Researcher: The target is an XRE family transcriptional regulator from Bacillota, a protein resembling the bacteriophage lambda repressor C1.

Target sequence: MLTPFGKFSRKLRIDNGELLKDMAGKLGVTSSYLSAVENGKRNAPHEWIDKISDLYSLSPEDRNDLMQAVQASQKVVKIDFEGISSEDRNAILALAREFKSLDEGDKEKIKNILLKNKKRRG

Starting nanobody, numbered sequentially: EVQLLESGGGEVQPGGSLRLSCAASGFTLSDYAMSWYRQAPGKQREWVSVITRRGTTYYAESVKGRFTISRDNAKNTLYLQMSSLRAEDTAVYYCAKPRQYSSSRSYSGRGYWGQGTLVTVKP

The two are predicted to dock like this:
């Protein structure tokens, strides 16, 4: 039920003796909003990585772990298809539908292509 | 050897003001995000305010506009200026050094709390 971000944030609260409402207050959001982010119903705002790091005095290593937890917690991604051809849109949708059923060799080929292209900057 | 000593609590009338102090020893206060918490009788402890290492301040909604957190780095002391006090502000107030988080490695420190200072706002 908890996302990787939610596991991180809950442990951080426990280690600091805080309630959900305390962390939500520090972040400037409601307890319901923070709970929704922790359960993956909303993505964590990008600025929370630095804000949580400041609020809890995280080390650079812990900040990196937070960043990875935020990235791994995104279960729903909105893609704007504006400017994308119908052929490319259909390929993206086919990938989203079929990825789980690909064999592990094909999955690795796709991951390698995507990670290789990431090195070229966004 | 880390110590946090709160002082400045007392009895006050509604609408009154108090300034709480937290003298820190055994560590450099400005290296940490330092917080005030409070615990009213029969209630869970709750966060009140924090000042970050960079000096940015945040407040619980219930105290925003009435309380001001600050620090004096030369004296290694944290302060909470409280004004417009209300009956619901009655609590033991604690300053706190955060527990250092160490995700997959080992803990790199412990959170510390003072013994607290009682603030009583008379009805």
């Amino acid at each position: 039920m908890l996302t990787p971000f939610g596991k991180f944030s809950r442990k951080l609260r426990i280690d600091n003796g805080e309630l959900l409402k305390d962390m939500a207050g520090k972040l400037g959001v409601t307890s319901s909003y923070l709970s929704a982010v922790e359960n993956g119903k909303r993505n964590a705002p990008h600025e929370w990585i630095d804000k949580i790091s400041d609020l809890y005095s995280l080390s650079p290593e812990d900040r990196n772990d937070l960043m990875q937890a935020v990235q791994a917690s995104q279960k729903v991604v909105k893609i704007d298809f504006e400017g994308i051809s119908s052929e490319d849109r259909n390929a993206i949708l086919a990938l989203a539908r079929e990825f789980k059923s690909l064999d592990e060799g094909d999955k690795e080929k796709i991951k390698n292509i995507l990670l290789k292209n990431k090195k070229r900057r966004g | 050897e880390v110590q946090l000593l709160e002082s400045g609590g007392g009895e006050v009338q509604p609408g009154g003001s108090l300034r709480l102090s937290c003298a820190a020893s055994g560590f450099t206060l400005s290296d940490y995000a330092m917080s005030w918490y409070r615990q009213a009788p029969g209630k869970q402890r709750e966060w009140v305010s924090v000042i970050t290492r960079r000096g940015t301040t945040y407040y619980a909604e219930s105290v925003k506009g009435r309380f001001t957190i600050s620090r004096d780095n030369a004296k290694n002391t944290l302060y909470l200026q409280m004004s417009s006090l209300r009956a619901e502000d009655t609590a033991v107030y604690y300053c706190a050094k955060p527990r250092q988080y160490s995700s997959s490695r080992s803990y790199s420190g412990r959170g510390y709390w003072g013994q607290g200072t009682l603030v009583t706002v008379k009805p």

Modeller: All structures and binding effects here are computed, not measured.

Researcher: The first trial changes the binder's A to L at position 33 and R to Y at position 54. What happens?

Modeller: It comes out far behind in the prediction. Originally, A33 in CDR1 makes a backbone hydrogen bond to target S57, and R54 in CDR2 grazes target D54. The variant cannot be placed reliably on the target, so its contacts offer no explanation. The starting design remains the baseline.

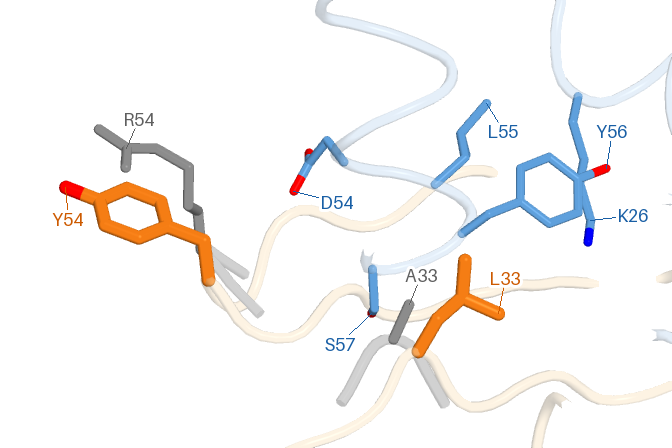
A to L at position 33 and R to Y at position 54 near target D54 and S57, with old side chains gray, new ones orange and target residues blue. Each close-up shows one of several predicted models, with close polar atoms joined by dashes; the text goes by what most predictions agree on, which may be fewer bonds.

Researcher: What about Y to F at position 101 with G to A at position 111, both in CDR3?

Modeller: The modelled interaction gets stronger, making this the baseline. Y101 rested against target F8, K11 and D62, while F101 keeps only D62. G111 had no lasting contact, but A111 lies against target N16 and forms a backbone-to-backbone hydrogen bond with target D15. That foothold, and a new salt bridge from binder R99 to D15, may outweigh the lost packing.

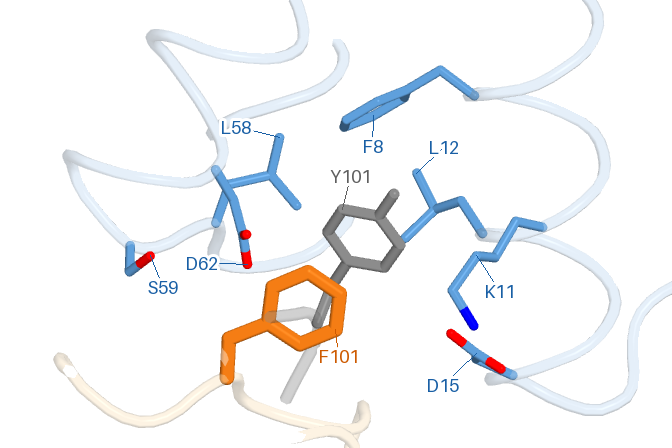
Y to F at position 101, with target F8, K11 and D62.

Researcher: And R to A at position 99 with Y to S at position 107?

Modeller: This CDR3 pair is favored by the calculation and carried forward. R99 formed its salt bridge at the price of sitting near the target's positive K11. A99 gives up both, yet keeps the packing against target D15 and the backbone hydrogen bond to target N16. Relief of repulsion or crowding may help. Position 107 has no stable contact either way, though its replacement could still contribute.

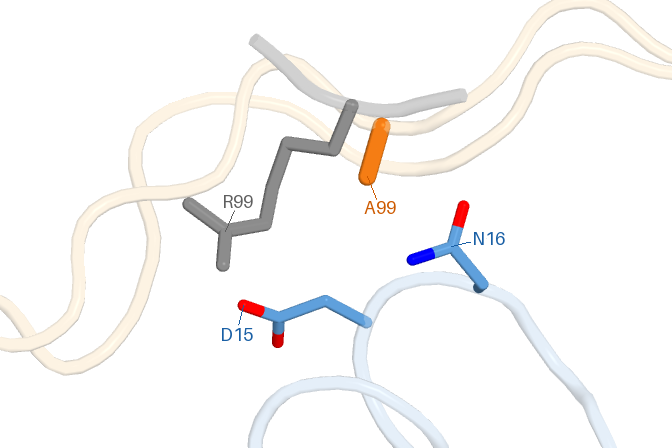
R to A at position 99, beside target D15 and N16.

Researcher: How do Y to H at position 32 and S to I at position 106 fare?

Modeller: They come out about level in the prediction, so the baseline stays. Before and after, position 32 in CDR1 only brushes target S57, and position 106 in CDR3 only brushes target K11. Such marginal contacts probably give these replacements little influence.

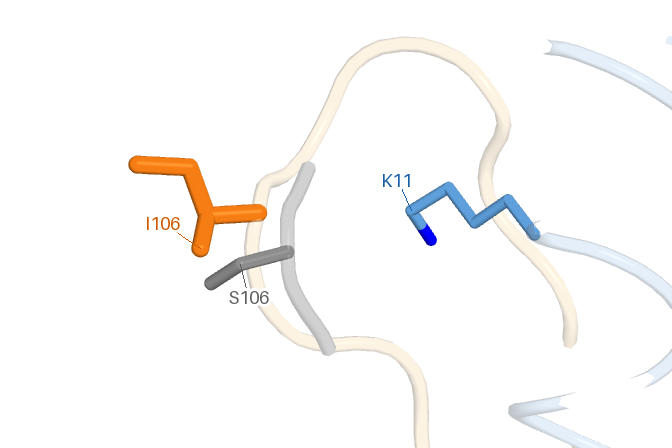
S to I at position 106, near target K11.

Researcher: What follows from F to Y at position 101 and S to L at position 107?

Modeller: The result is superior by the score and becomes the baseline. F101 had by now settled against target F8, K11, L12, D15, L58 and D62. Y101 retains F8, K11, L12 and D62 and adds a backbone hydrogen bond to K11. Nearby, binder S102 switches its hydrogen bonding from target K11 to D62, and binder S104 bonds to target D15, although binder S103 loses its contacts. L107, like the serine, has no steady partner. The gain may reflect a better seated loop, but neither replacement can take sole credit.

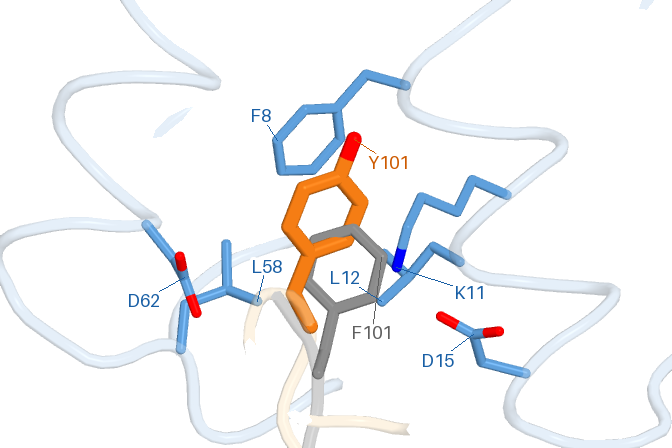
F to Y at position 101, among target F8, K11, L12 and D62.

Researcher: Next, S to G at position 35 with T to H at position 52?

Modeller: The modelled interaction gets much weaker. Glycine loses the faint contact that S35 in CDR1 had with target K26. In CDR2, H52 leans on target D54 as threonine did, but the hydrogen bonds from binder A33 to target S57 and from binder R53 to the backbone of target L58 disappear. The larger ring or the more flexible glycine may unsettle these loops.

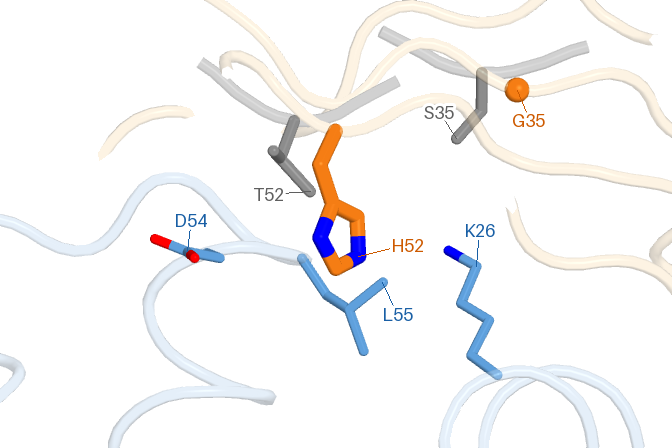
T to H at position 52 and S to G at position 35, with target K26, D54 and L55.

Researcher: What do V to E at position 50 and A to Q at position 99 do?

Modeller: They are heavily disfavored by the calculation. V50 in CDR2 hardly reaches target L55, whereas E50 packs against it and forms a salt bridge with target K26. Q99 preserves alanine's contacts, but binder S104 lets go of target D15, and binder Y101 loses its hydrogen bond to target K11. The new salt bridge may not repay the cost of partly burying a charge or disturbing CDR3.

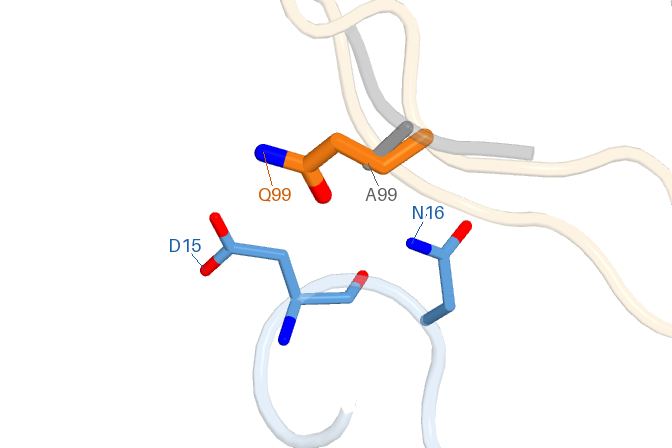
A to Q at position 99, beside target D15 and N16.

Researcher: And V to Y at position 50 with S to K at position 104?

Modeller: That design falls far behind in the prediction. Y50 lies against target K26 and L55 and hydrogen bonds to the K26 backbone, but binder A33 and R53 lose their hold on target S57 and L58. K104 exchanges serine's bond to target D15 for a glancing contact with target E61. The added contacts seem to come at the expense of more useful ones.

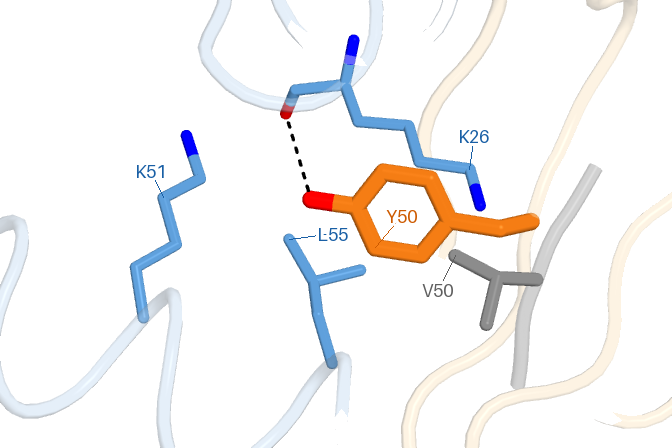
V to Y at position 50, with target K26, K51 and L55.

Researcher: How about S to Y at position 104 and A to L at position 111?

Modeller: The pair is greatly inferior by the score. S104 nestled against target D15 and hydrogen bonded to it, while Y104 finds no stable contact. A111 only skims target D15 and N16 in this baseline, and L111 packs against N16. Tyrosine retains a hydroxyl, but probably holds it too far out to do serine's job.

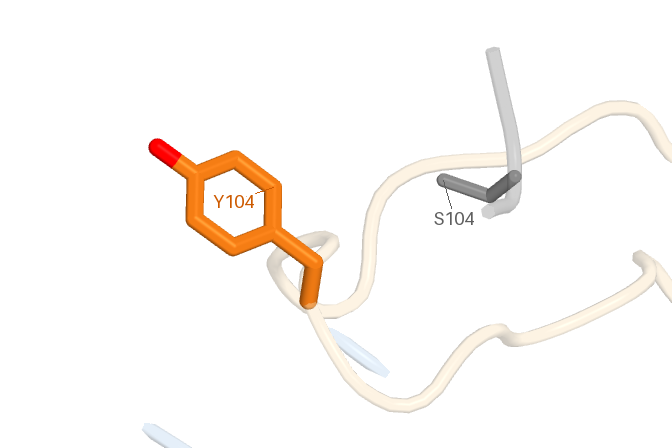
S to Y at position 104, with the old binder laid onto the new pose.

Researcher: What happens with A to G at position 99 and S to R at position 104?

Modeller: The modelled interaction weakens. G99 keeps the backbone hydrogen bond to target N16 but, lacking a methyl group, no longer packs against target D15. R104 also loses D15, despite their opposite charges, and binder S102 loses its bonds to target D62. A close fit around D15 appears to matter more than a complementary charge.

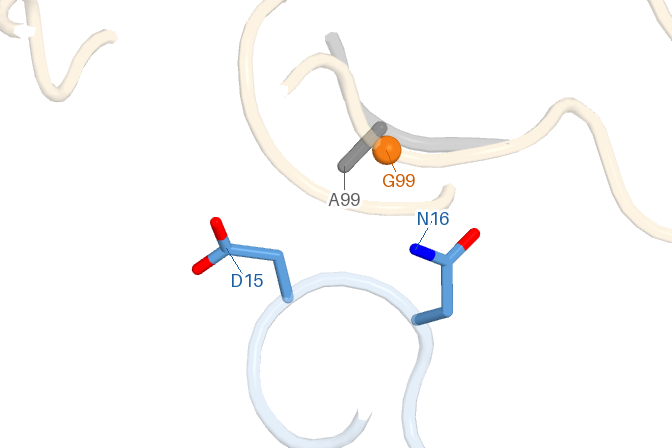
A to G at position 99, beside target D15 and N16.

Researcher: What of Y to G at position 32 with R to N at position 53?

Modeller: The calculation strongly disfavors it. Position 32 still just skims target S57. In CDR2, R53 lay along S57 and hydrogen bonded to the backbone of target L58, and N53 does neither. Asparagine is probably too short, although glycine may also loosen CDR1.

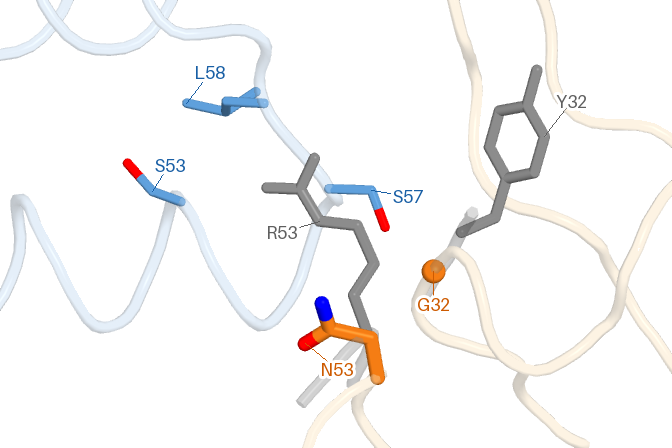
R to N at position 53 and Y to G at position 32, with target S53, S57 and L58.

Researcher: And D to E at position 31 with R to K at position 53?

Modeller: This trial comes out behind in the prediction. In CDR1, E31 loses aspartate's light touch on target S57. K53 keeps the positive charge but neither of arginine's contacts, which suggests that the flat, hydrogen-donating guanidinium group is what suits this target loop. Binder Y101 also slips from target F8 and K11.

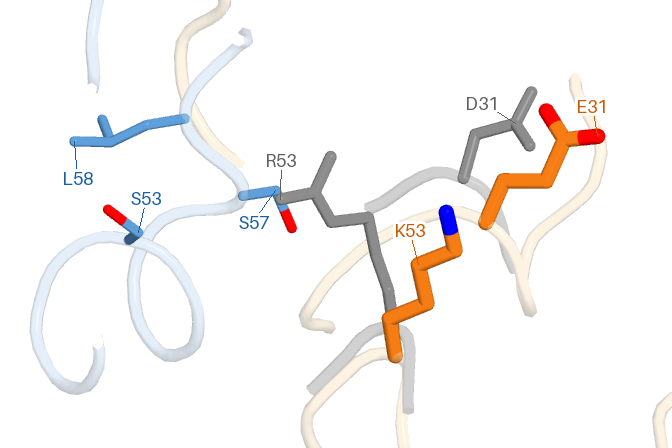
R to K at position 53 and D to E at position 31, with target S53, S57 and L58.

Researcher: How do A to T at position 99 and Y to N at position 101 compare with the baseline?

Modeller: They are far inferior by the score. T99 holds the same contacts as alanine. N101, however, gives up the ring's packing against target F8, K11, L12 and D62, and merely grazes target S59 and D62. Binder S102 and S104 lose hydrogen bonds too. A small polar side chain probably cannot cover this partly hydrophobic patch.

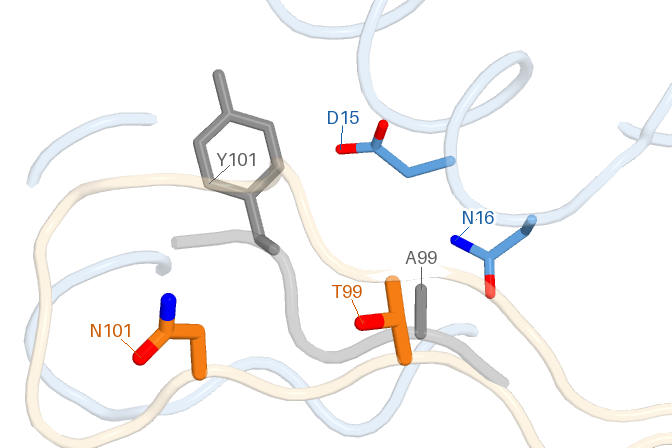
Y to N at position 101 and A to T at position 99, with target D15 and N16 and the old binder laid onto the new pose.

Researcher: What comes of Y to S at position 32 and A to H at position 111?

Modeller: The modelled interaction becomes much weaker. S32 stays at the fringe of target S57. H111 packs against target N16, which alanine only skimmed, while binder framework residue R45 loses its hydrogen bond to the backbone of target G17. Histidine may crowd this corner, but the contacts explain so large a drop only in part.

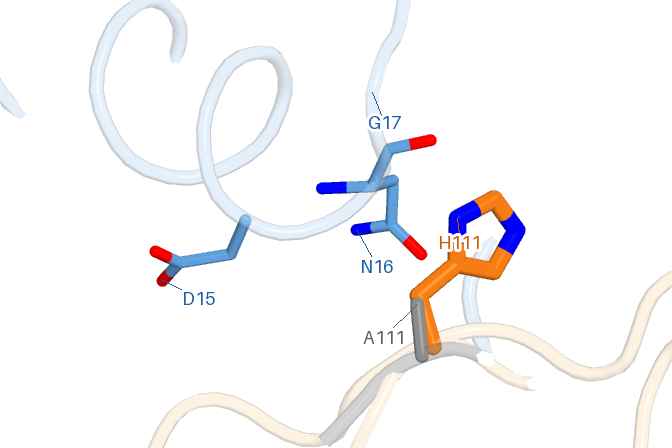
A to H at position 111, with target D15, N16 and G17.

Researcher: And V to F at position 50 with A to L at position 111?

Modeller: It lands far behind in the prediction. V50 lightly touched target L55, and A111 target D15 and N16. No trustworthy arrangement emerges for the variant, so crowding is only a guess, though it fits the other trials that enlarge V50 or A111.

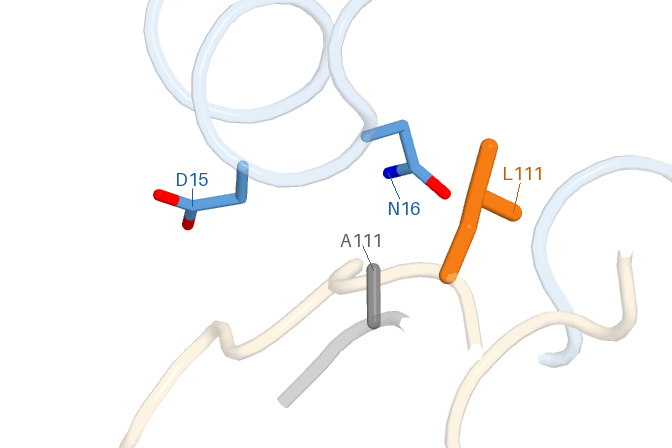
A to L at position 111, near target D15 and N16.

Researcher: Which design is best overall?

Modeller: The baseline from the fifth trial, which is far ahead of the start in the prediction and has a confidently modelled interface. It carries R to A at position 99, Y to L at position 107 and G to A at position 111, with tyrosine restored at position 101.

Final sequence: EVQLLESGGGEVQPGGSLRLSCAASGFTLSDYAMSWYRQAPGKQREWVSVITRRGTTYYAESVKGRFTISRDNAKNTLYLQMSSLRAEDTAVYYCAKPAQYSSSRSLSGRAYWGQGTLVTVKP

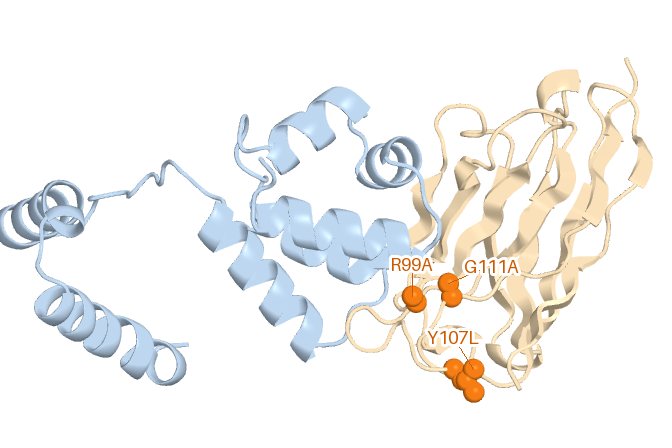
The whole final complex, with the target pale blue, the binder pale orange and side chains that differ from the start as orange spheres.

Researcher: What does this target want from a binder?

Modeller: Replacements came in pairs, so individual preferences are inferred. In CDR3, the predictions favor an aromatic ring at position 101 against target F8, K11, L12 and D62, with binder S102 bonding to D62. Around target D15 and N16 they favor small side chains: alanine at positions 99 and 111, and a hydrogen-bonding serine at position 104. At target S57 and L58, they favor arginine at position 53, supported by the backbone of binder A33.

The rest of the modelled interface includes binder T52 and R54 at target D54, binder Y58 against target K51 and L55, and framework residues Y37, Q44, R45, W47 and W113 along the target stretch from N16 to K26.

The predictions disfavor designs with larger residues at positions 50, 99, 104 or 111, glycine at 99, asparagine at 101, or lysine or asparagine at 53. An extra contact is worth little in these calculations when established hydrogen bonds are lost alongside it.